# Designing a minibinder against a DUF302 domain-containing protein

A tyrosine, able both to stack its ring against greasy side chains and to hydrogen-bond through its hydroxyl, sat on a helix of the target, a DUF302 domain-containing protein from Candidatus Marinimicrobia. The site around it was mostly helical and mixed aromatic, polar and charged side chains. Nothing was tested at the bench: all structures and effects on binding were computed.

Target sequence: MRFNRFVILFLSVITLNNGKLLAQNDEFLGQVIASLKSHNFAILQAGILTTGITSTEAEVLVSIQTQPPRQMRIFATQSNMIYDIYQDFTFLVNEKKVNAIIVYPSHVSKDPSFIKKISMMSRQKKIPVIAMEDSWVNSDAMLVYTQSPEPTLHVNEKVRALMKYPINDDKMFKVITE

Starting binder: MARYTREERRRNTLAALEDAIELLEDGYDMEGFGLDRMVAQVGDDDEEVQALFARYQEALRRARERRRAAA

Computed backbone of the complex, before any changes:
């Protein structure tokens, strides 16, 4: 715990010294989860689609569950290939019964075919998909969190309305509805 | 890679096949989603999975016919 906190703090300081505040992916995930908790108190369990994960990243994913404003159970998968999509998605939805799917940034999450397939399954299952990269803004993901040029939450209004997802004012992200 | 138990793979495969049939009937393209691999990982001796897989293959054939007829 203490070792990871020192590493995270050091990286955050370095990022600040380069002129723009950019959170590292693990800190950014915490901000995304806090934002989700502020919009919809019914999301008690989230699934995270990840790729190959280091022990440090696993520790961050464990710690994120207890970060403010309240607890949320987190279940992660580690799929490196697009054809694992159904196994990972159905496991999170069917076995772990998550209320939302978060797509953690990786080389796979930038693939247009992966983006399309996850977006399709989100609409069919009526499970909100939350992305953390600019490349998802054009997708059918319900929410896309971005950090540049400023912390922004992009809302796909058509998908949001379909899923009846409430959106409240957000203290960390500027909300843009499209 | 044994990230799922055999029973988890079985249940996931059944659910994925049902979802895929619905998507195909709604006009979505299901090529490249890896369903054949999911079924293979369960094994060919599971009668329920094999029966649902056959239904998926029929739905896929019908979807291809609809796309061809619409072109």
């Amino acid at each position: 715990m203490r070792f990871n906190r020192f590493v995270i703090l050091f990286l955050s300081v370095i990022t600040l010294n380069n002129g723009k505040l950019l959170a590292q992916n693990d800190e950014f995930l915490g901000q995304v989860i806090a934002s989700l908790k502020s919009h919809n108190f019914a999301i008690l369990q989230a699934g995270i689609l990840t790729t190959g994960i280091t022990s440090t990243e696993a520790e961050v994913l464990v710690s994120i569950q207890t970060q403010p404003p309240r607890q949320m159970r987190i279940f992660a998968t580690q799929s490196n290939m697009i054809y694992d999509i159904y196994q990972d998605f159905t496991f999170l939805v069917n076995e772990k019964k998550v209320n939302a799917i978060i797509v953690y940034p990786s080389h796979v999450s930038k693939d247009p075919s992966f983006i399309k397939k996850i977006s399709m399954m989100s609409r069919q299952k009526k499970i909100p998909v939350i992305a953390m990269e600019d490349s998802w803004v054009n997708s059918d993901a319900m929410l896309v969190y971005t950090q540049s040029p400023e912390p922004t939450l992009h809302v796909n209004e058509k998908v949001r309305a379909l899923m009846k997802y409430p959106i409240n004012d957000d203290k960390m992200f500027k909300v843009i509805t499209e | 890679m044994a990230r799922y138990t055999r029973e988890e793979r079985r249940r996931n495969t059944l659910a994925a096949l049902e979802d895929a049939i619905e998507l195909l009937e709604d006009g979505y393209d299901m090529e490249g989603f890896g369903l054949d691999r999911m079924v293979a990982q369960v094994g060919d001796d599971d009668e329920e999975v094999q029966a649902l897989f056959a239904r998926y293959q029929e739905a896929l054939r019908r979807a291809r016919e609809r796309r061809r007829a619409a072109a």

The binder had 71 residues, so every higher residue number below belongs to the target, including that tyrosine, Tyr86. The binder faced the site with its first two helices and neighboring loops. Each trial changed the best design so far, called the template.

## Trial 1: Tyr4 to Glu, Arg11 to Lys, Asp19 to Glu, Gln41 to Ser

If I had to sum up the prediction for these four changes in a word, it would be "worse." In the template, Tyr4 lay against the target's Gln87 and Phe91 and hydrogen-bonded to Asp88. Arg11 formed a salt bridge with Glu95, Asp19 formed another with Lys125, and Gln41 hydrogen-bonded to Gln87. The variant could not be placed reliably on the target, and no single change could be blamed.

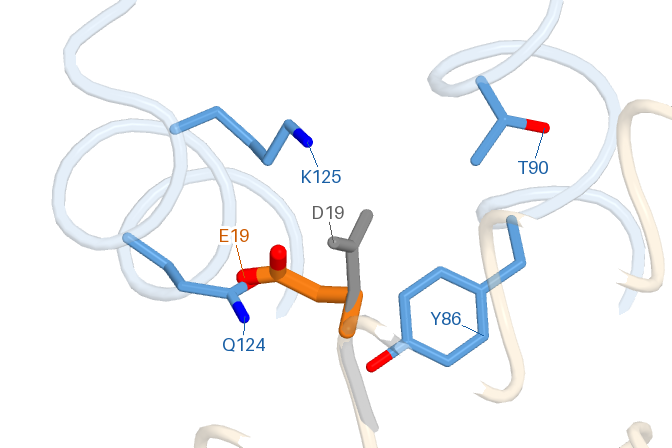
Asp19 to Glu, laid onto the template's pose near Tyr86, Thr90, Gln124 and Lys125, with the old side chain gray, the new one orange and target residues blue. In every panel, a dashed line is a polar contact in that particular model; only those that persist from model to model count as bonds in the text.

## Trial 2: Leu35 to Val

The Leu35 to Val variant looked like a far better binder than the template in the prediction. Both side chains, in helix 2, packed against the target's Tyr86. Elsewhere, the backbone of Ala20 gained a hydrogen bond to Tyr86, while Gln41 lost its bond to Gln87. Valine is one carbon smaller than leucine and may have let the tyrosine settle closer to helix 1. This variant became the template.

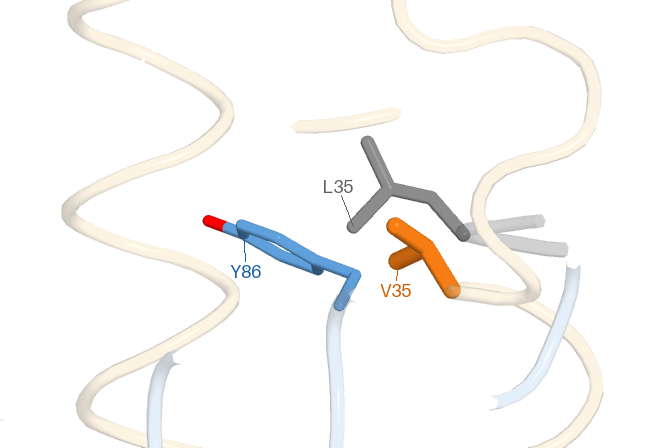
Leu35 to Val beside the target's Tyr86.

## Trial 3: Asp19 to Ser

Asp19 to Ser was likely a large setback for predicted binding. In the new template, this helix 1 aspartate hydrogen-bonded to the target's Asn94 and formed a salt bridge with Lys125. Serine is shorter and uncharged, so it could not supply that charge pairing, which may be why no dependable complex emerged. Asp19 stayed.

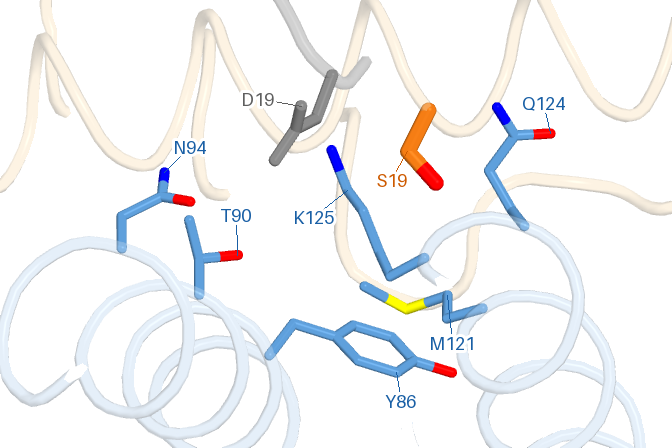
Asp19 to Ser, with target residues including Asn94, Gln124 and Lys125.

## Trial 4: Arg3 to Tyr, Arg11 to Gln, Glu22 to Asp, Glu31 to Asp

Built from the template, the variant with these four changes was predicted to be much the weaker binder. Arg3 had hydrogen-bonded to the backbone of the target's Gln78 and paired with Asp88, while Arg11 had paired with Glu95. Glu22 had only grazed Gln124, and the backbone of Glu31 had bonded to Lys117. The variant's position on the target was uncertain. Removing two salt bridges was a plausible cause, though neither was tested alone.

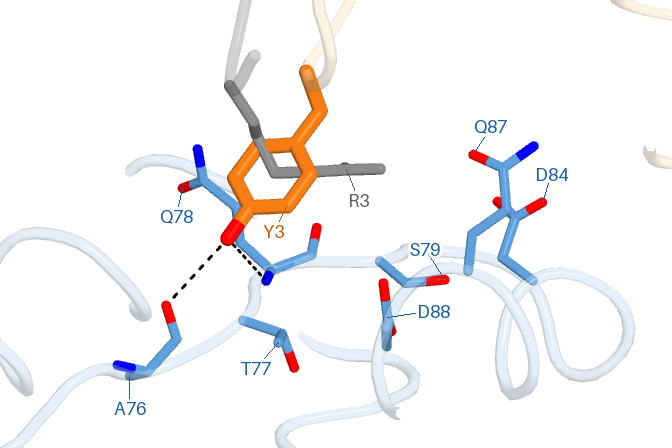
Arg3 to Tyr, with target residues including Gln78, Asp84 and Asp88.

## Trial 5: Glu22 to Leu

In a word, the predicted effect of Glu22 to Leu was neutral. Glutamate and leucine alike only brushed the target's Gln124 from helix 1. Such a marginal contact apparently made little distinction between a charged and a greasy side chain. The template kept Glu22.

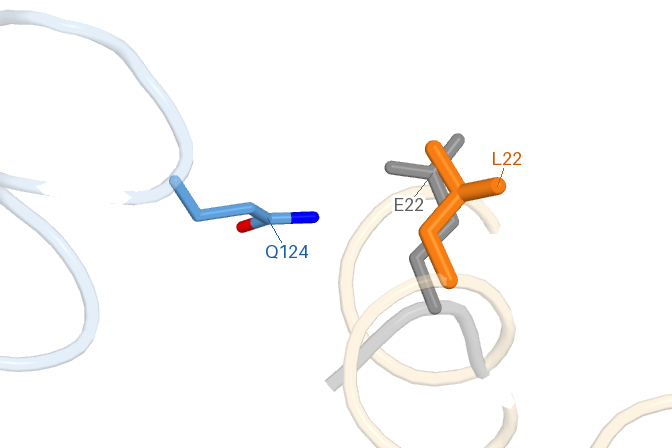
Glu22 to Leu near the target's Gln124.

## Trial 6: Glu8 to Lys, Asp19 to Glu, Ala20 to Phe, Asp29 to Gly

With these four changes, the modelled variant looked like a far worse binder than the template. Glu8 had rested on the target's Phe91, Asp19 had held Asn94 and Lys125, Ala20 had bonded to Tyr86 through its backbone, and Asp29 had skimmed Met120. No credible binding arrangement was found. A phenyl ring at position 20 could have crowded Tyr86, but the other three changes left that a guess.

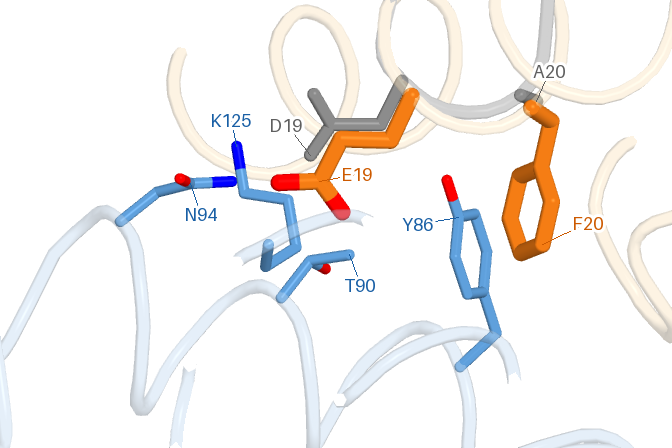
Asp19 to Glu and Ala20 to Phe, laid onto the template's pose near Tyr86, Thr90, Asn94 and Lys125.

## Trial 7: Ala16 to Ser

Ala16 to Ser was computed to be a major setback. The helix 1 alanine packed against the target's Tyr86 and Thr90, with its backbone hydrogen-bonded to Tyr86. Serine kept both Tyr86 contacts and traded the packing on Thr90 for a hydrogen bond, while Asp19 lost its bond to Asn94. The new bond apparently did not repay the cost of putting a hydroxyl in a snug spot. Ala16 stayed.

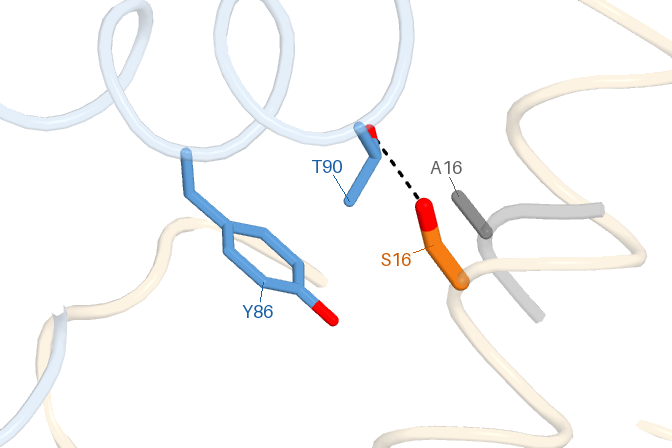
Ala16 to Ser beside the target's Tyr86 and Thr90.

## Trial 8: Met30 to Ala, Gly32 to Trp, Arg37 to Lys, Met38 to Phe

This variant, the template with four changes in the central loop and helix 2, was by far the weaker binder in the prediction. Met30 had leaned on the target's Tyr86, and Gly32 had lain lightly against Tyr83 and Lys117. Arg37 had engaged Tyr83 and Asp84, and Met38 had packed on Gln87. The variant did not dock convincingly. Two new aromatic rings may have been too bulky, but their effects could not be separated from the rest.

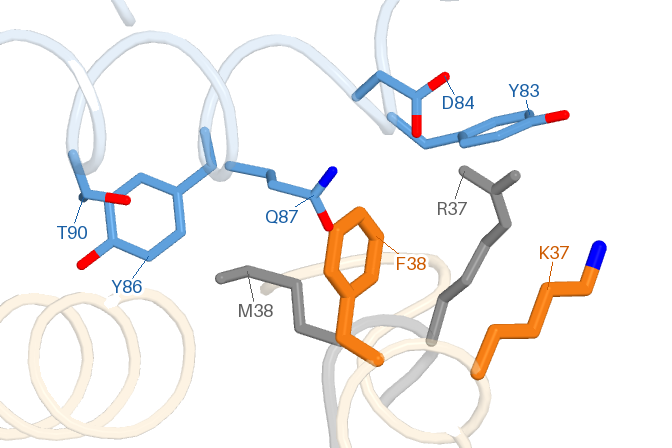
Met38 to Phe and Arg37 to Lys, laid onto the template's pose near Tyr83, Asp84, Tyr86 and Gln87.

## Trial 9: Glu8 to Tyr

Summed up briefly, the prediction for Glu8 to Tyr was "much worse." The helix 1 glutamate packed on the target's Phe91 but sat close to the like charge of Glu95. Tyrosine removed that repulsion and offered a ring to Phe91, yet no reliable complex was obtained. The old contacts did not explain this, and Glu8 stayed.

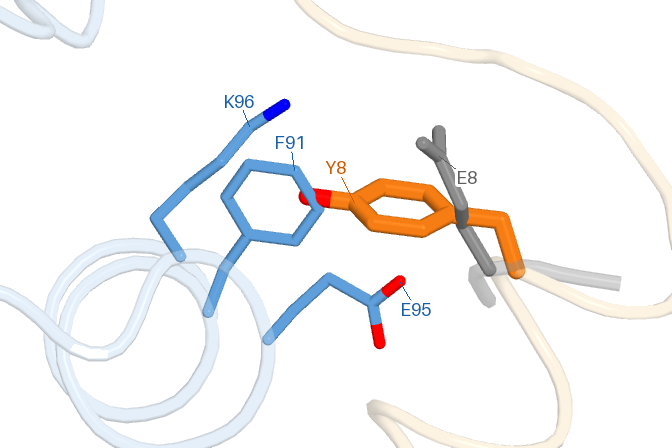
Glu8 to Tyr, laid onto the template's pose near Phe91, Glu95 and Lys96.

## Trial 10: Arg37 to Met

The Arg37 to Met variant looked, by computation, like a much poorer binder than the template. From helix 2, the arginine lay along the target's Tyr83 and formed a salt bridge with Asp84. Methionine offered a long chain but no charge, and the variant's placement became doubtful. The arginine's charged tip therefore seemed important, and it was retained.

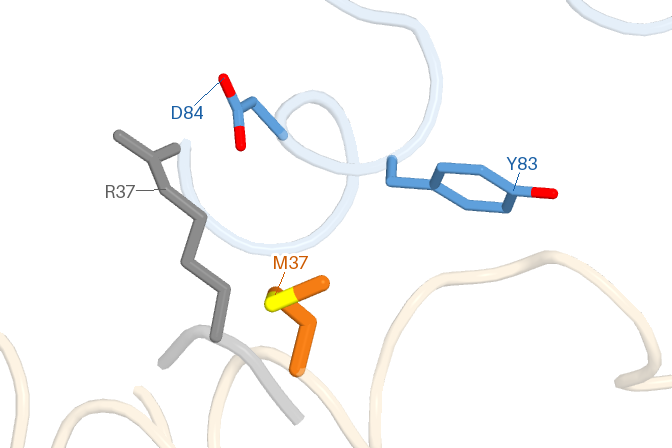
Arg37 to Met beside the target's Tyr83 and Asp84.

## Trial 11: Ala16 to Tyr

Ala16 to Tyr was likely a severe setback for modelled binding. Where a methyl group had fitted against the target's Tyr86 and Thr90, there was now a whole ring, and no trustworthy fit was found. Together with the serine trial, this suggested a space suited to something both small and nonpolar. The template was unchanged.

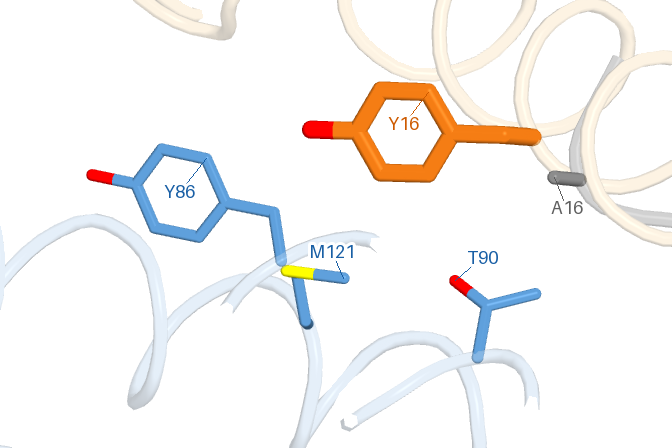
Ala16 to Tyr near the target's Tyr86, Thr90 and Met121.

## Trial 12: Tyr4 to Val, Ala16 to Gln, Ala20 to Trp, Gln41 to Asn

These four changes to the template gave a variant expected to bind far more weakly. Tyr4 had contacted the target's Gln87, Asp88 and Phe91, both alanines had bonded to Tyr86 through their backbones, and Gln41 had hardly reached Gln87. The variant had no well-defined position on the target. Enlarging both alanines fitted the idea of crowding around Tyr86, although this trial could not isolate it.

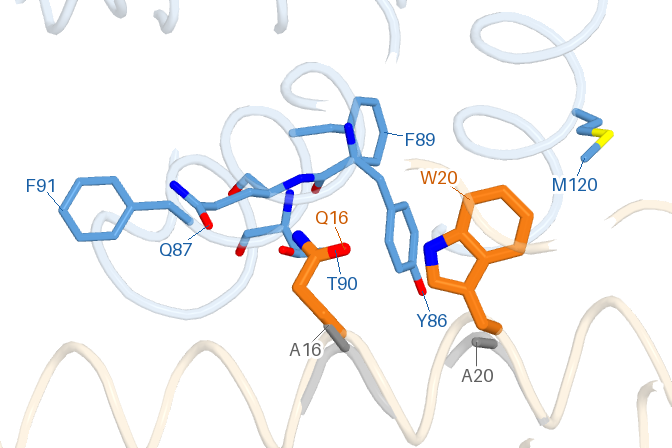
Ala16 to Gln and Ala20 to Trp, laid onto the template's pose near target residues including Tyr86, Thr90 and Met120.

## Trial 13: Phe33 to Ile

One word for the predicted result of Phe33 to Ile would be "worse." From the central loop, phenylalanine packed against the target's Tyr86, Lys117, Met120 and Met121. Isoleucine kept all but Met120, and elsewhere Arg3 lost its salt bridge with Asp88. The broad ring probably covered this patch better than a short, branched chain could. Phe33 stayed.

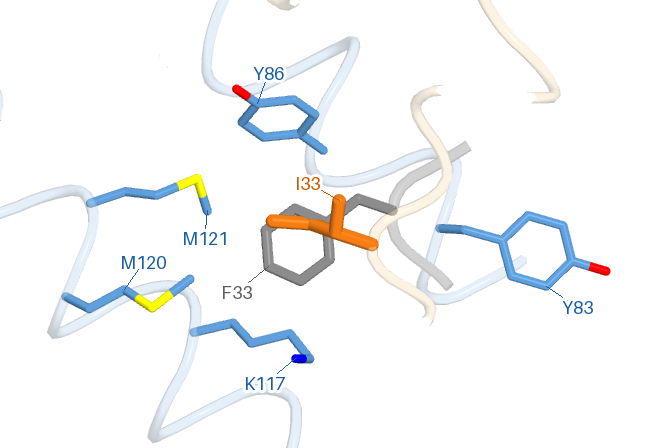
Phe33 to Ile among the target's Tyr83, Tyr86, Lys117, Met120 and Met121.

## Trial 14: Glu31 to Lys

The Glu31 to Lys variant looked like a better binder than the template when modelled. The glutamate's backbone, in the central loop, had hydrogen-bonded to the target's Lys117, whereas the new lysine made only glancing contact with it. Losing a bond and adding a positive charge near a lysine did not explain the gain. Lys31 was carried into the template.

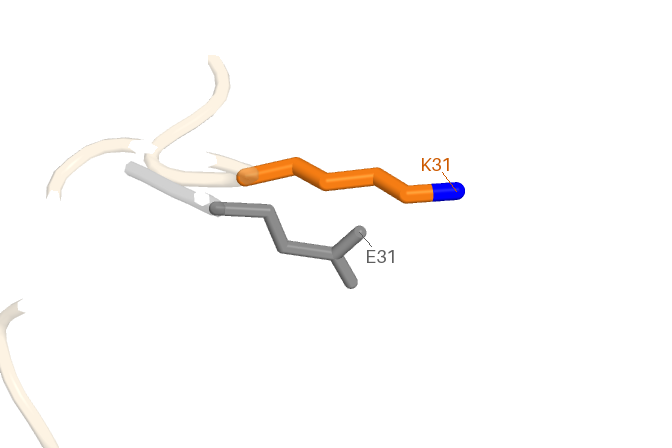
Glu31 to Lys, with no target residue close enough to be drawn.

## Trial 15: Asn12 to Tyr

Asn12 to Tyr was predicted to be a large setback. This helix 1 asparagine hydrogen-bonded to the backbone of the target's Gln87 and Phe91 and packed on Thr90 and Phe91. A small amide can both donate and accept hydrogen bonds at close range. Tyrosine was probably too large to do the same, and the complex could no longer be modelled with confidence. Asn12 stayed.

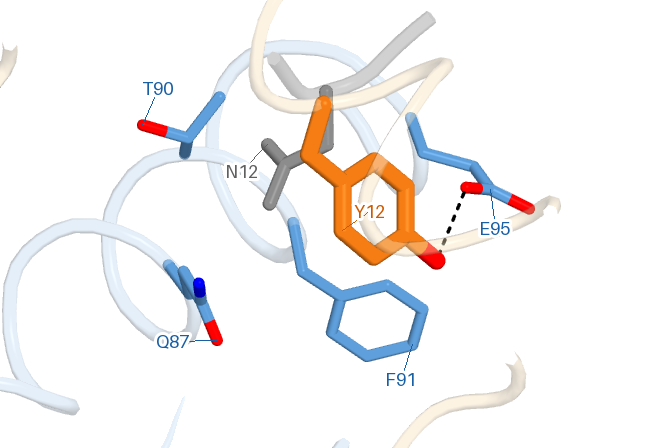
Asn12 to Tyr near the target's Gln87, Thr90, Phe91 and Glu95.

## Trial 16: Tyr4 to Pro

The Tyr4 to Pro variant, built from the template, was computed to be much the weaker binder. From the N-terminal loop, tyrosine laid its ring on the target's Gln87 and Phe91 and hydrogen-bonded to Asp88. Proline has neither an aromatic face nor a hydroxyl, and the variant found no convincing seat. Glutamate and valine, tried earlier alongside other changes, lacked those features too. Tyr4 stayed.

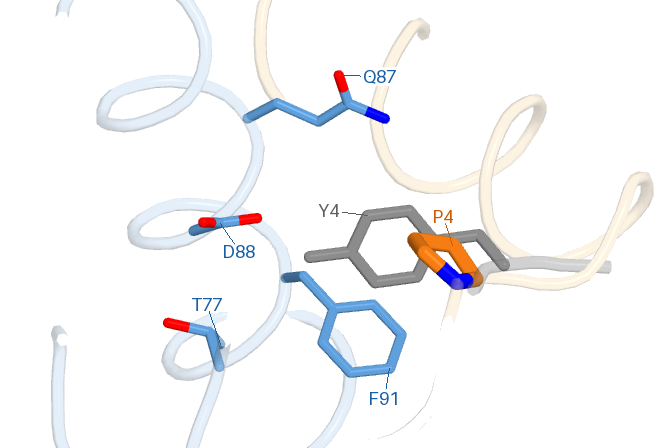
Tyr4 to Pro, laid onto the template's pose near Thr77, Gln87, Asp88 and Phe91.

## Trial 17: Ala2 to Pro, Leu23 to Met, Met30 to Leu, Phe53 to Tyr

If I had to give these four changes a one-word prediction, it would be "better." In helix 1, Leu23 had packed on the target's Gln124, and Met23 reached Tyr86 as well. In the loop, Met30 had packed on Tyr86, whereas Leu30 only brushed Met120. Positions 2 and 53 made no lasting target contact before or after, and Asp19 lost its contacts with Gln124. Flexible Met23 may have taken over the packing on Tyr86, but no change could be credited alone. All four entered the template.

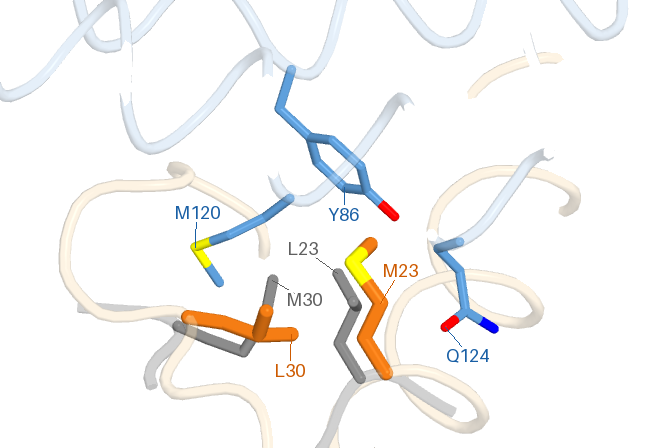
Leu23 to Met and Met30 to Leu near the target's Tyr86, Met120 and Gln124.

## Trial 18: Asp29 to Thr

The Asp29 to Thr variant looked like a worse binder than the template in the prediction. Both residues only skimmed the target's Met120 from the central loop, so the contacts did not explain the loss. Asp29 stayed.

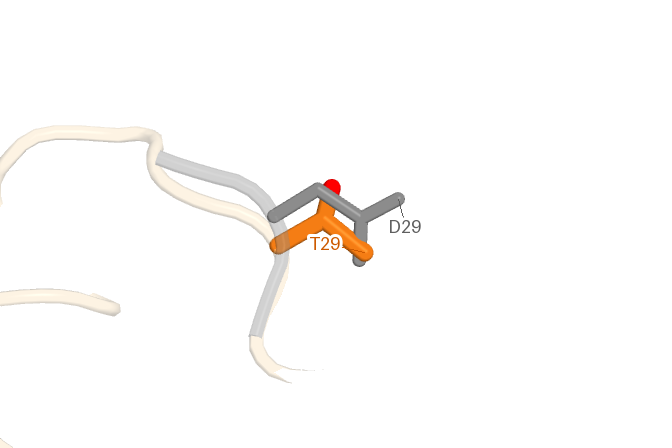
Asp29 to Thr, with no target residue close enough to be drawn.

## The final design

The best design came from trial 17 and carried Pro2, Met23, Leu30, Lys31, Val35 and Tyr53. It was predicted to bind far better than the start, with a confidently modelled interface.

Final binder: MPRYTREERRRNTLAALEDAIEMLEDGYDLKGFGVDRMVAQVGDDDEEVQALYARYQEALRRARERRRAAA

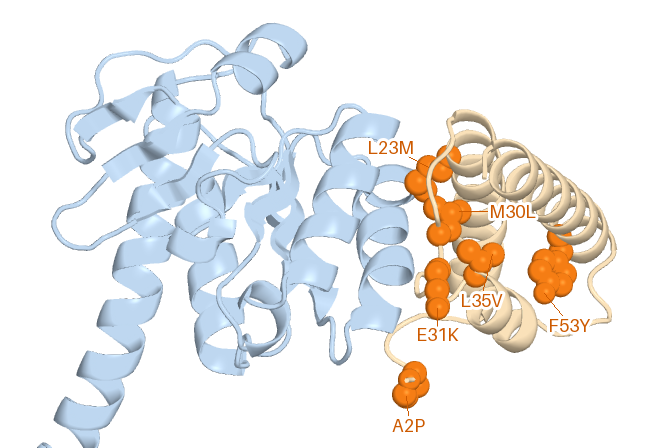
The final complex, with the target pale blue, the binder pale orange and side chains that differ from the start as orange spheres.

## What this target wants from a binder

The predictions favored a close, largely nonpolar fit around the target's Tyr86: alanine at binder position 16, valine rather than leucine at 35, and phenylalanine at 33, reaching across to Met120 and Met121. Ala20 and Met23 completed this cluster, though neither was tested alone.

Around the target's Phe91, they favored an aromatic ring with a hydroxyl at position 4, a small amide at 12, and glutamate over tyrosine at 8. They also favored matching charges, with Asp19 facing Lys125 and Arg37 facing Asp84. Arg11 paired with Glu95 but was changed only in groups. Lys31 and Asp29 were preferred for reasons the contacts did not show, while position 22 tolerated leucine.

The changes to avoid, by these predictions, were adding bulk at positions 8, 12 or 16, adding a hydroxyl at 16, removing the rings at 4 or 33, and neutralizing 19 or 37.